# Nanobody swaps against a TY-Chap central domain-containing protein

The target is a TY-Chap central domain-containing protein from Cyanobacteriota.

Target sequence: MNPPPLPNLHDRVAEILRRSGVPYLEQDGAFFVDRGTTRVTVLLCTWNQYSVVRIYAPVASHFVRVDETLTRFLACENNRVLFGKFSLDMEARCIWFEHALLGDFLDADELLVALESVAAIADEYDEPIAAMSGGERFSD

Starting nanobody, numbered sequentially along the chain: QVQLVESGGGLVQVGGSLRLSCVVSGSIADIDFIGWYRQAPGKRREMVADINFYGKIHYAGSVKGRFTISRDNAKKTSYLQMNNVKPEDTGVYYCRLITRDGYWGQGTQVTVSS

Every structure here is predicted, and every binding outcome is computed from those models rather than measured.

## Ser27→Ala + Ala29→Gln + Arg100→Tyr + Tyr103→Arg

Together, these swaps are predicted to be neutral, so the starting design stays the baseline. In CDR3, binder Arg100 lies against target Tyr56 and Trp96 and pairs with Glu98, but sits near the like-charged Arg54. Tyrosine gives up all of this and meets target Leu43, as does the binder's new Gln29. Binder Arg96 switches its salt bridge from target Glu91 to Asp89. The gains and losses may roughly cancel.

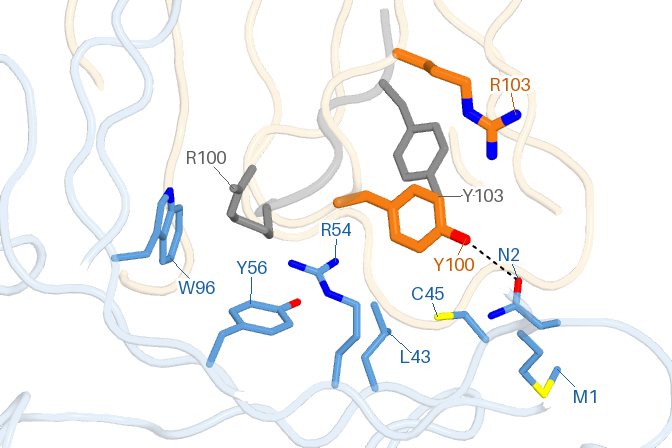
Arg100→Tyr + Tyr103→Arg, with old side chains in gray, new ones in orange and target residues, including Leu43, Arg54, Tyr56 and Trp96, in blue. Dashes in these pictures mark polar contacts in a single prediction; the discussion ignores those that don't recur across predictions.

## Phe33→Tyr + Asn52→Asp + Thr99→Ile + Asp101→Gly

Predicted affinity decreases sharply, and the candidate cannot be placed reliably on the target. In the baseline, binder Phe33 rests on target Phe138, binder Asn52 hydrogen-bonds to that residue's backbone, and binder Asp101 pairs with target Arg54. Glycine cannot keep that salt bridge, and added polarity around Phe138 may also hurt, though no single swap can be blamed.

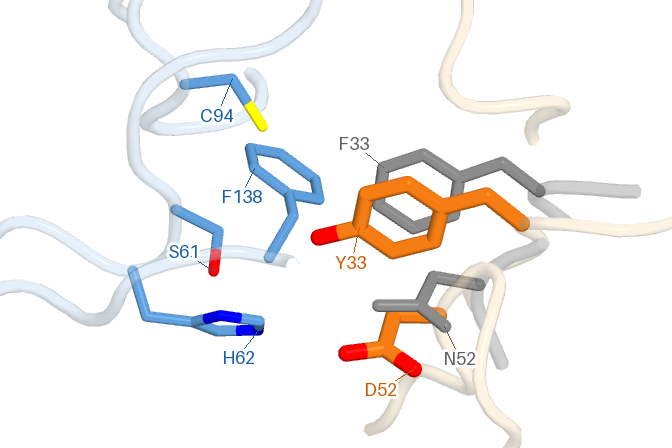
Phe33→Tyr + Asn52→Asp near target Ser61, His62, Cys94 and Phe138.

## Ile98→Val

This swap leaves predicted affinity about the same and is not kept. Both side chains only graze target Ala92 and Cys94, which probably explains why losing one carbon from this CDR3 residue matters little.

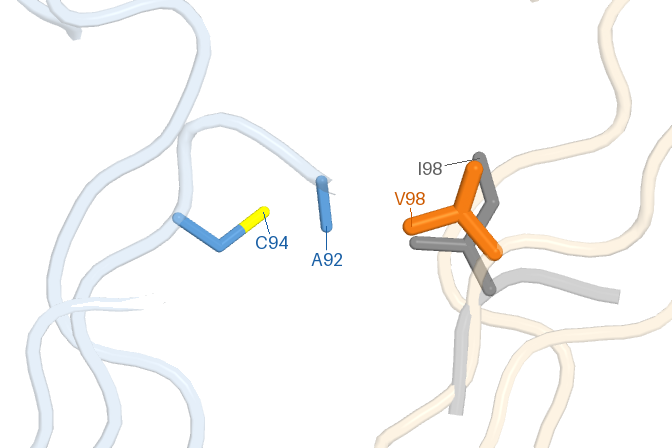
Ile98→Val beside target Ala92 and Cys94.

## His58→Met

Methionine here is predicted to be strongly deleterious, with no dependable pose. Binder His58, in CDR2, lies against target His62 and Glu136 and hydrogen-bonds to the latter. Methionine offers bulk but no side-chain donor, suggesting that this spot needs the polar ring.

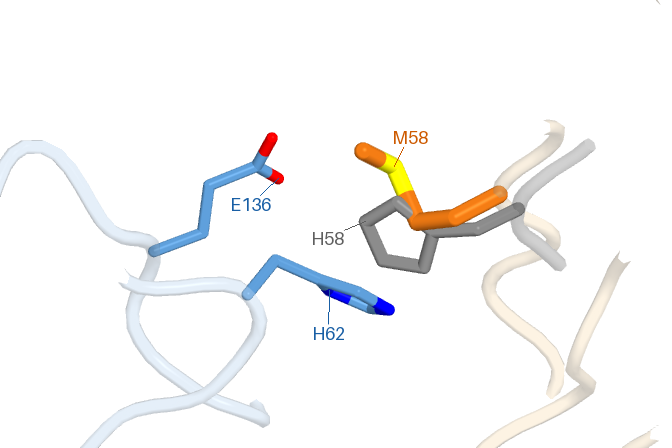
His58→Met beside target His62 and Glu136.

## Ile28→Ser + Asp30→Asn + Phe33→Ile + Thr99→Gln

Predicted affinity increases greatly, and this candidate becomes the baseline. In CDR1, Ser28 settles against target Asp28, which isoleucine only brushed. Binder Asn30 keeps the contact with target Phe32, and binder Ile33 keeps the one with target Phe138. Binder Gln99, like threonine, hardly reaches target Tyr56 and Trp96.

A small polar residue and one less negative charge may suit the surroundings of target Asp28. Still, the contacts change too little to explain so large a gain, and no swap is tested alone.

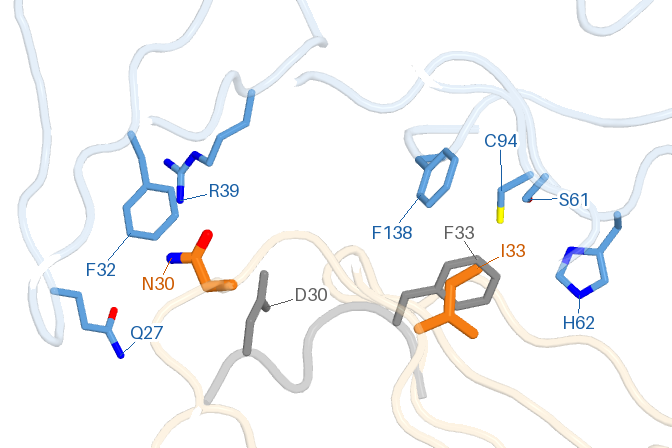
Asp30→Asn + Phe33→Ile near target Phe32 and Phe138, with the old binder laid onto the new pose.

## Ser27→Leu + Asp50→Thr + Phe53→Leu + Ile98→Leu

This set brings a large decrease in predicted affinity and yields no trustworthy complex. In the baseline, binder Asp50 hydrogen-bonds to target His62 and binder Ile98 rests on target Ala92, while the other two positions make only marginal contact. Disturbing the His62 bond is one plausible cause among several.

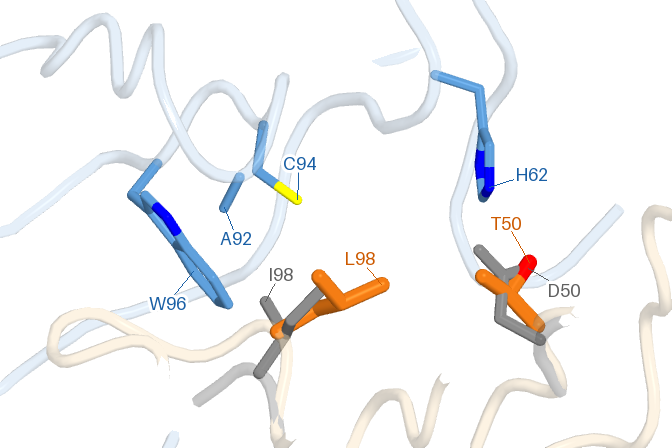
Ile98→Leu + Asp50→Thr, laid onto the baseline pose, near target His62, Ala92, Cys94 and Trp96.

## Ile57→Ala

The swap is predicted to be highly deleterious. Neither residue has a lasting contact with the target, so contacts do not explain the result. Isoleucine may support the shape of CDR2, positioning its neighbours Lys56 and His58.

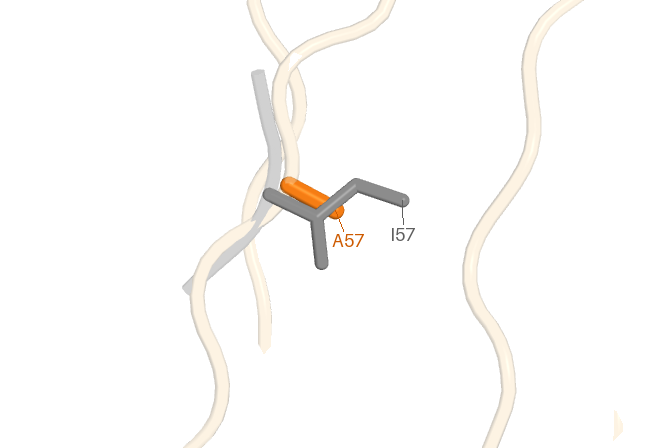
Ile57→Ala, with no target residue close enough to draw.

## Ser27→Asn + Asp50→Ser + Lys56→Tyr + Asp101→Met

Predicted affinity decreases steeply, and no reliable binding mode emerges. The swaps remove the charges behind two salt bridges, binder Lys56 to target Glu136 and binder Asp101 to target Arg54. They also replace the aspartate that bonds to target His62. These losses could account for the result, but their shares are unknown.

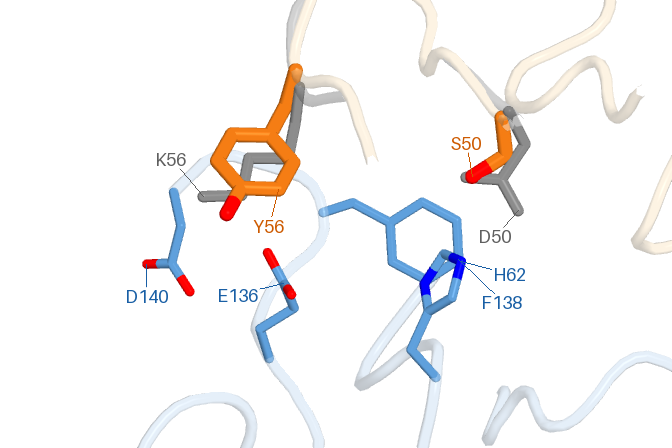
Lys56→Tyr + Asp50→Ser, laid onto the baseline pose, near target His62, Glu136, Phe138 and Asp140.

## Ser28→Asn

Asparagine is predicted to be beneficial and joins the baseline. Where serine sits against target Asp28, asparagine lightly touches target Asp28, Gly29 and Ala30. A slightly longer neutral side chain may fit this loop better, although no new bond accounts for the gain.

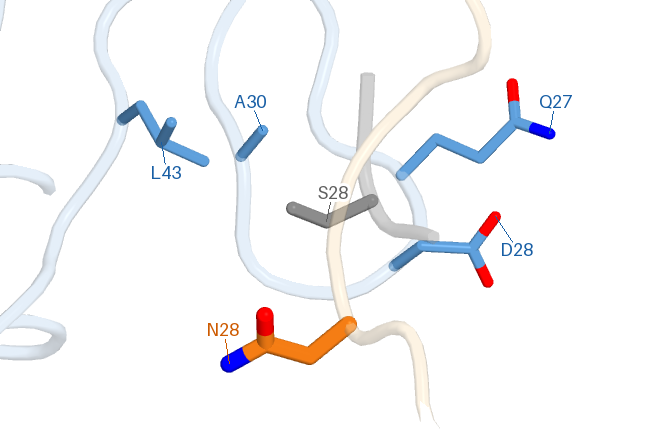
Ser28→Asn near target Gln27, Asp28, Ala30 and Leu43.

## Ile57→Ala, with Asn28 in place

On the updated baseline, predicted affinity again decreases sharply. Position 57 still makes no steady contact. Elsewhere, packing is lost between binder Asn52 and target Phe138 and between binder Ile98 and target Trp96, while binder Arg100 gains some against target Glu98. The repeated loss supports an indirect, structural role for Ile57.

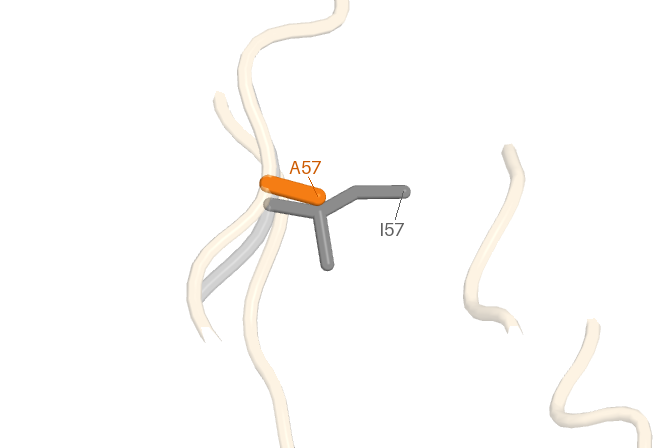
Ile57→Ala in the Asn28 design, with no target residue within drawing range.

## Arg100→Leu

The change is predicted to be neutral, and the baseline keeps arginine. Leucine forfeits salt bridges to target Asp89 and Glu98, but lies against target Arg54, Tyr56, Trp96 and Glu98. Relief of the repulsion with Arg54, together with this packing, may offset the lost ion pairs.

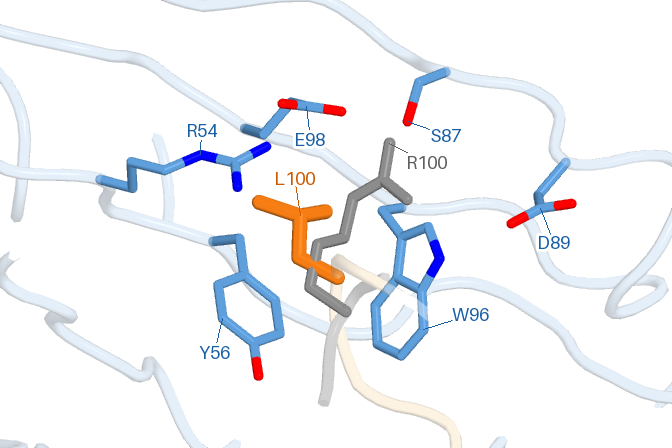
Arg100→Leu among target Arg54, Tyr56, Asp89, Trp96 and Glu98.

## Ala29→Thr

Predicted affinity increases, and Thr29 is carried forward. Like alanine, it forms a backbone-to-backbone hydrogen bond with target Asp28, and binder Asn30 now adds a second. Threonine's branched side chain favors extended backbones, so it may help align CDR1 with this target loop.

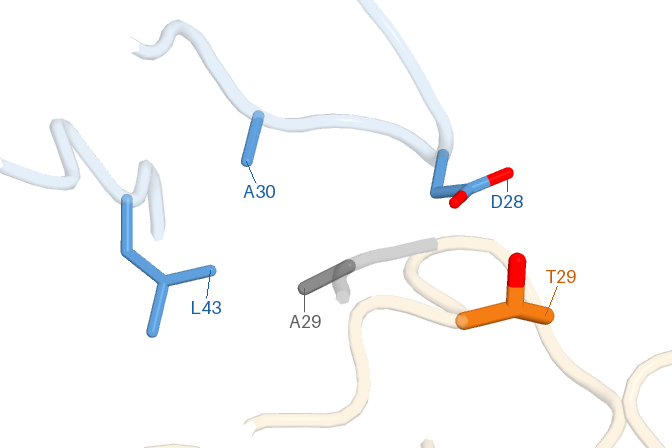
Ala29→Thr near target Asp28, Ala30 and Leu43.

## Ile33→Trp

Tryptophan is predicted to be strongly deleterious. It keeps the contact with target Phe138 and also reaches Ser61, Cys94 and Trp96. However, binder Thr29 and Asn30 lose their backbone bonds to target Asp28, with binder Asn28 forming one instead, and Asn30 loses its bond to target Tyr56. The bulky ring seems to gain packing at the cost of displacing CDR1.

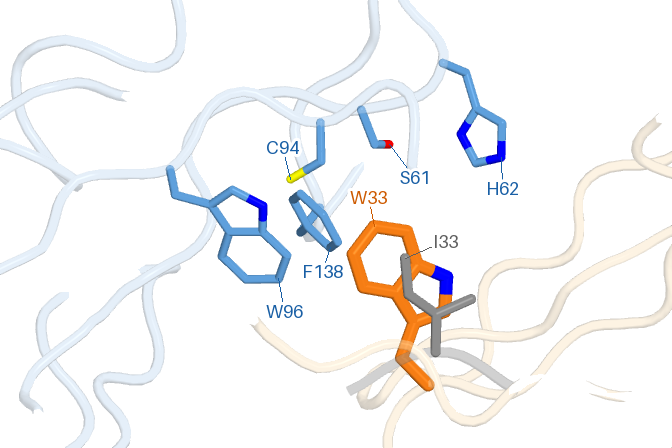
Ile33→Trp among target Ser61, His62, Cys94, Trp96 and Phe138.

## Asn28→Arg

A large decrease in predicted affinity follows this swap. Arginine touches more than asparagine does, lying against target Asp28 and Leu43 and bonding to the Leu44 backbone. Yet binder Thr29 and Asn30 again lose their backbone bonds to target Asp28, and Asn30 its bond to target Tyr56. The long side chain probably pulls the loop out of register.

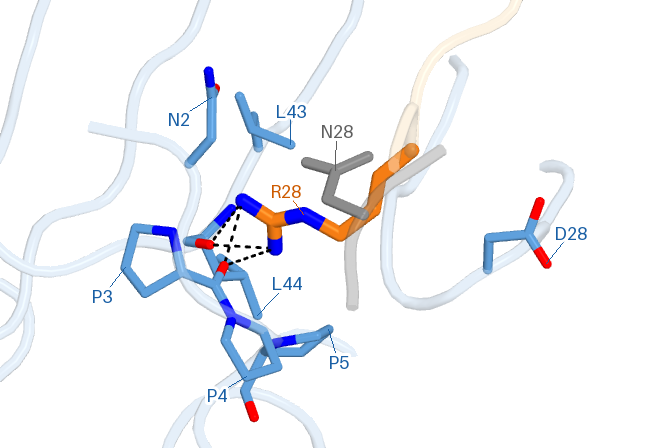
Asn28→Arg near target Asp28, Leu43, Leu44 and the N-terminal prolines.

## Asp32→Asn

With the amide in place of the acid, predicted affinity decreases. Binder Asp32 hydrogen-bonds to target Tyr56 and rests against Tyr56 and Trp96, whereas asparagine holds no stable contact. Both backbone bonds to target Asp28 also disappear. The carboxylate, a stronger acceptor, may help anchor CDR1.

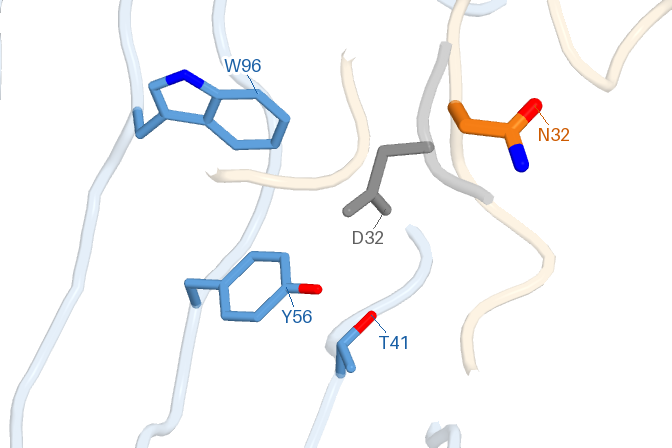
Asp32→Asn near target Thr41, Tyr56 and Trp96.

## Ser27→Leu + Lys56→Arg + His58→Tyr + Arg100→Gly

This combination is predicted to be severely deleterious and leaves the pose uncertain. In the baseline, binder Lys56 and His58 both engage target Glu136, and larger replacements may not fit there. Glycine also removes the contacts of binder Arg100 without offering the packing of leucine or tyrosine. The individual effects cannot be separated.

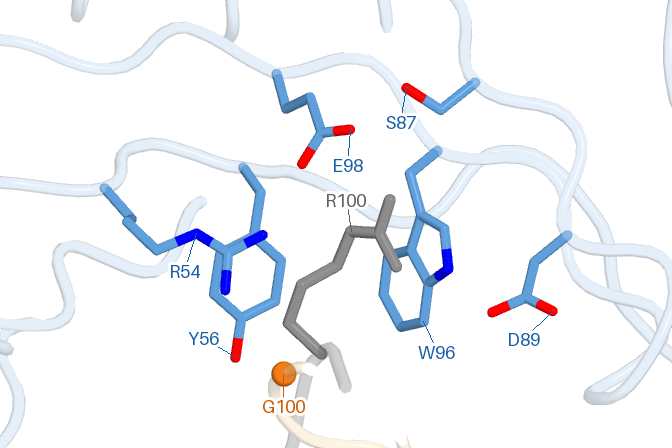
Arg100→Gly, laid onto the baseline pose, near target Arg54, Tyr56, Asp89, Trp96 and Glu98.

## Ile28→Asn + Ala29→Thr + Asp30→Asn + Phe33→Ile + Thr99→Gln

The best design carries these five swaps. Its predicted affinity is far above that of the start, and its interface is modelled with confidence.

Final sequence: QVQLVESGGGLVQVGGSLRLSCVVSGSNTNIDIIGWYRQAPGKRREMVADINFYGKIHYAGSVKGRFTISRDNAKKTSYLQMNNVKPEDTGVYYCRLIQRDGYWGQGTQVTVSS

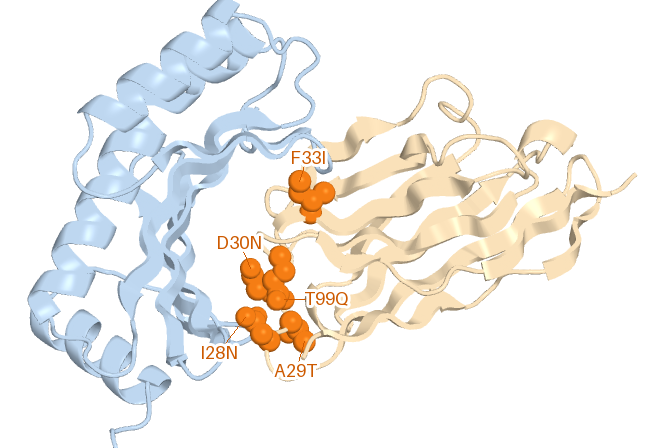
The final complex, with the target in pale blue, the binder in pale orange and side chains that differ from the start as orange spheres.

## What the predictions favor

In CDR1, the predictions favor Thr29 and Asn30 pairing their backbones with target Asp28, and an acid at position 32 bonding to target Tyr56. Moderate size suits the flanks, with neutral, polar Asn28 on one side and hydrophobic Ile33 against target Phe138 on the other. Arg28 and Trp33 add contacts but lower predicted affinity, apparently by disturbing the loop.

In CDR2, they favor the starting residues. Asp50, Lys56 and His58 supply polar partners for target His62, Glu136 and Asp140, while Asn52 and the aromatic Phe53 and Tyr54 surround target Phe138. The clearest warnings are against replacing His58 with methionine and trimming Ile57 to alanine. Other CDR2 changes are tested only in groups.

Elsewhere, the best model keeps salt bridges from binder Lys76, Arg96 and Asp101 to target Asp28, Glu91 and Arg54, respectively. CDR3 allows some latitude, accepting valine at position 98 and leucine at 100, but every candidate that removes Asp101 or puts glycine at 100 is predicted to bind far more weakly, always alongside other swaps.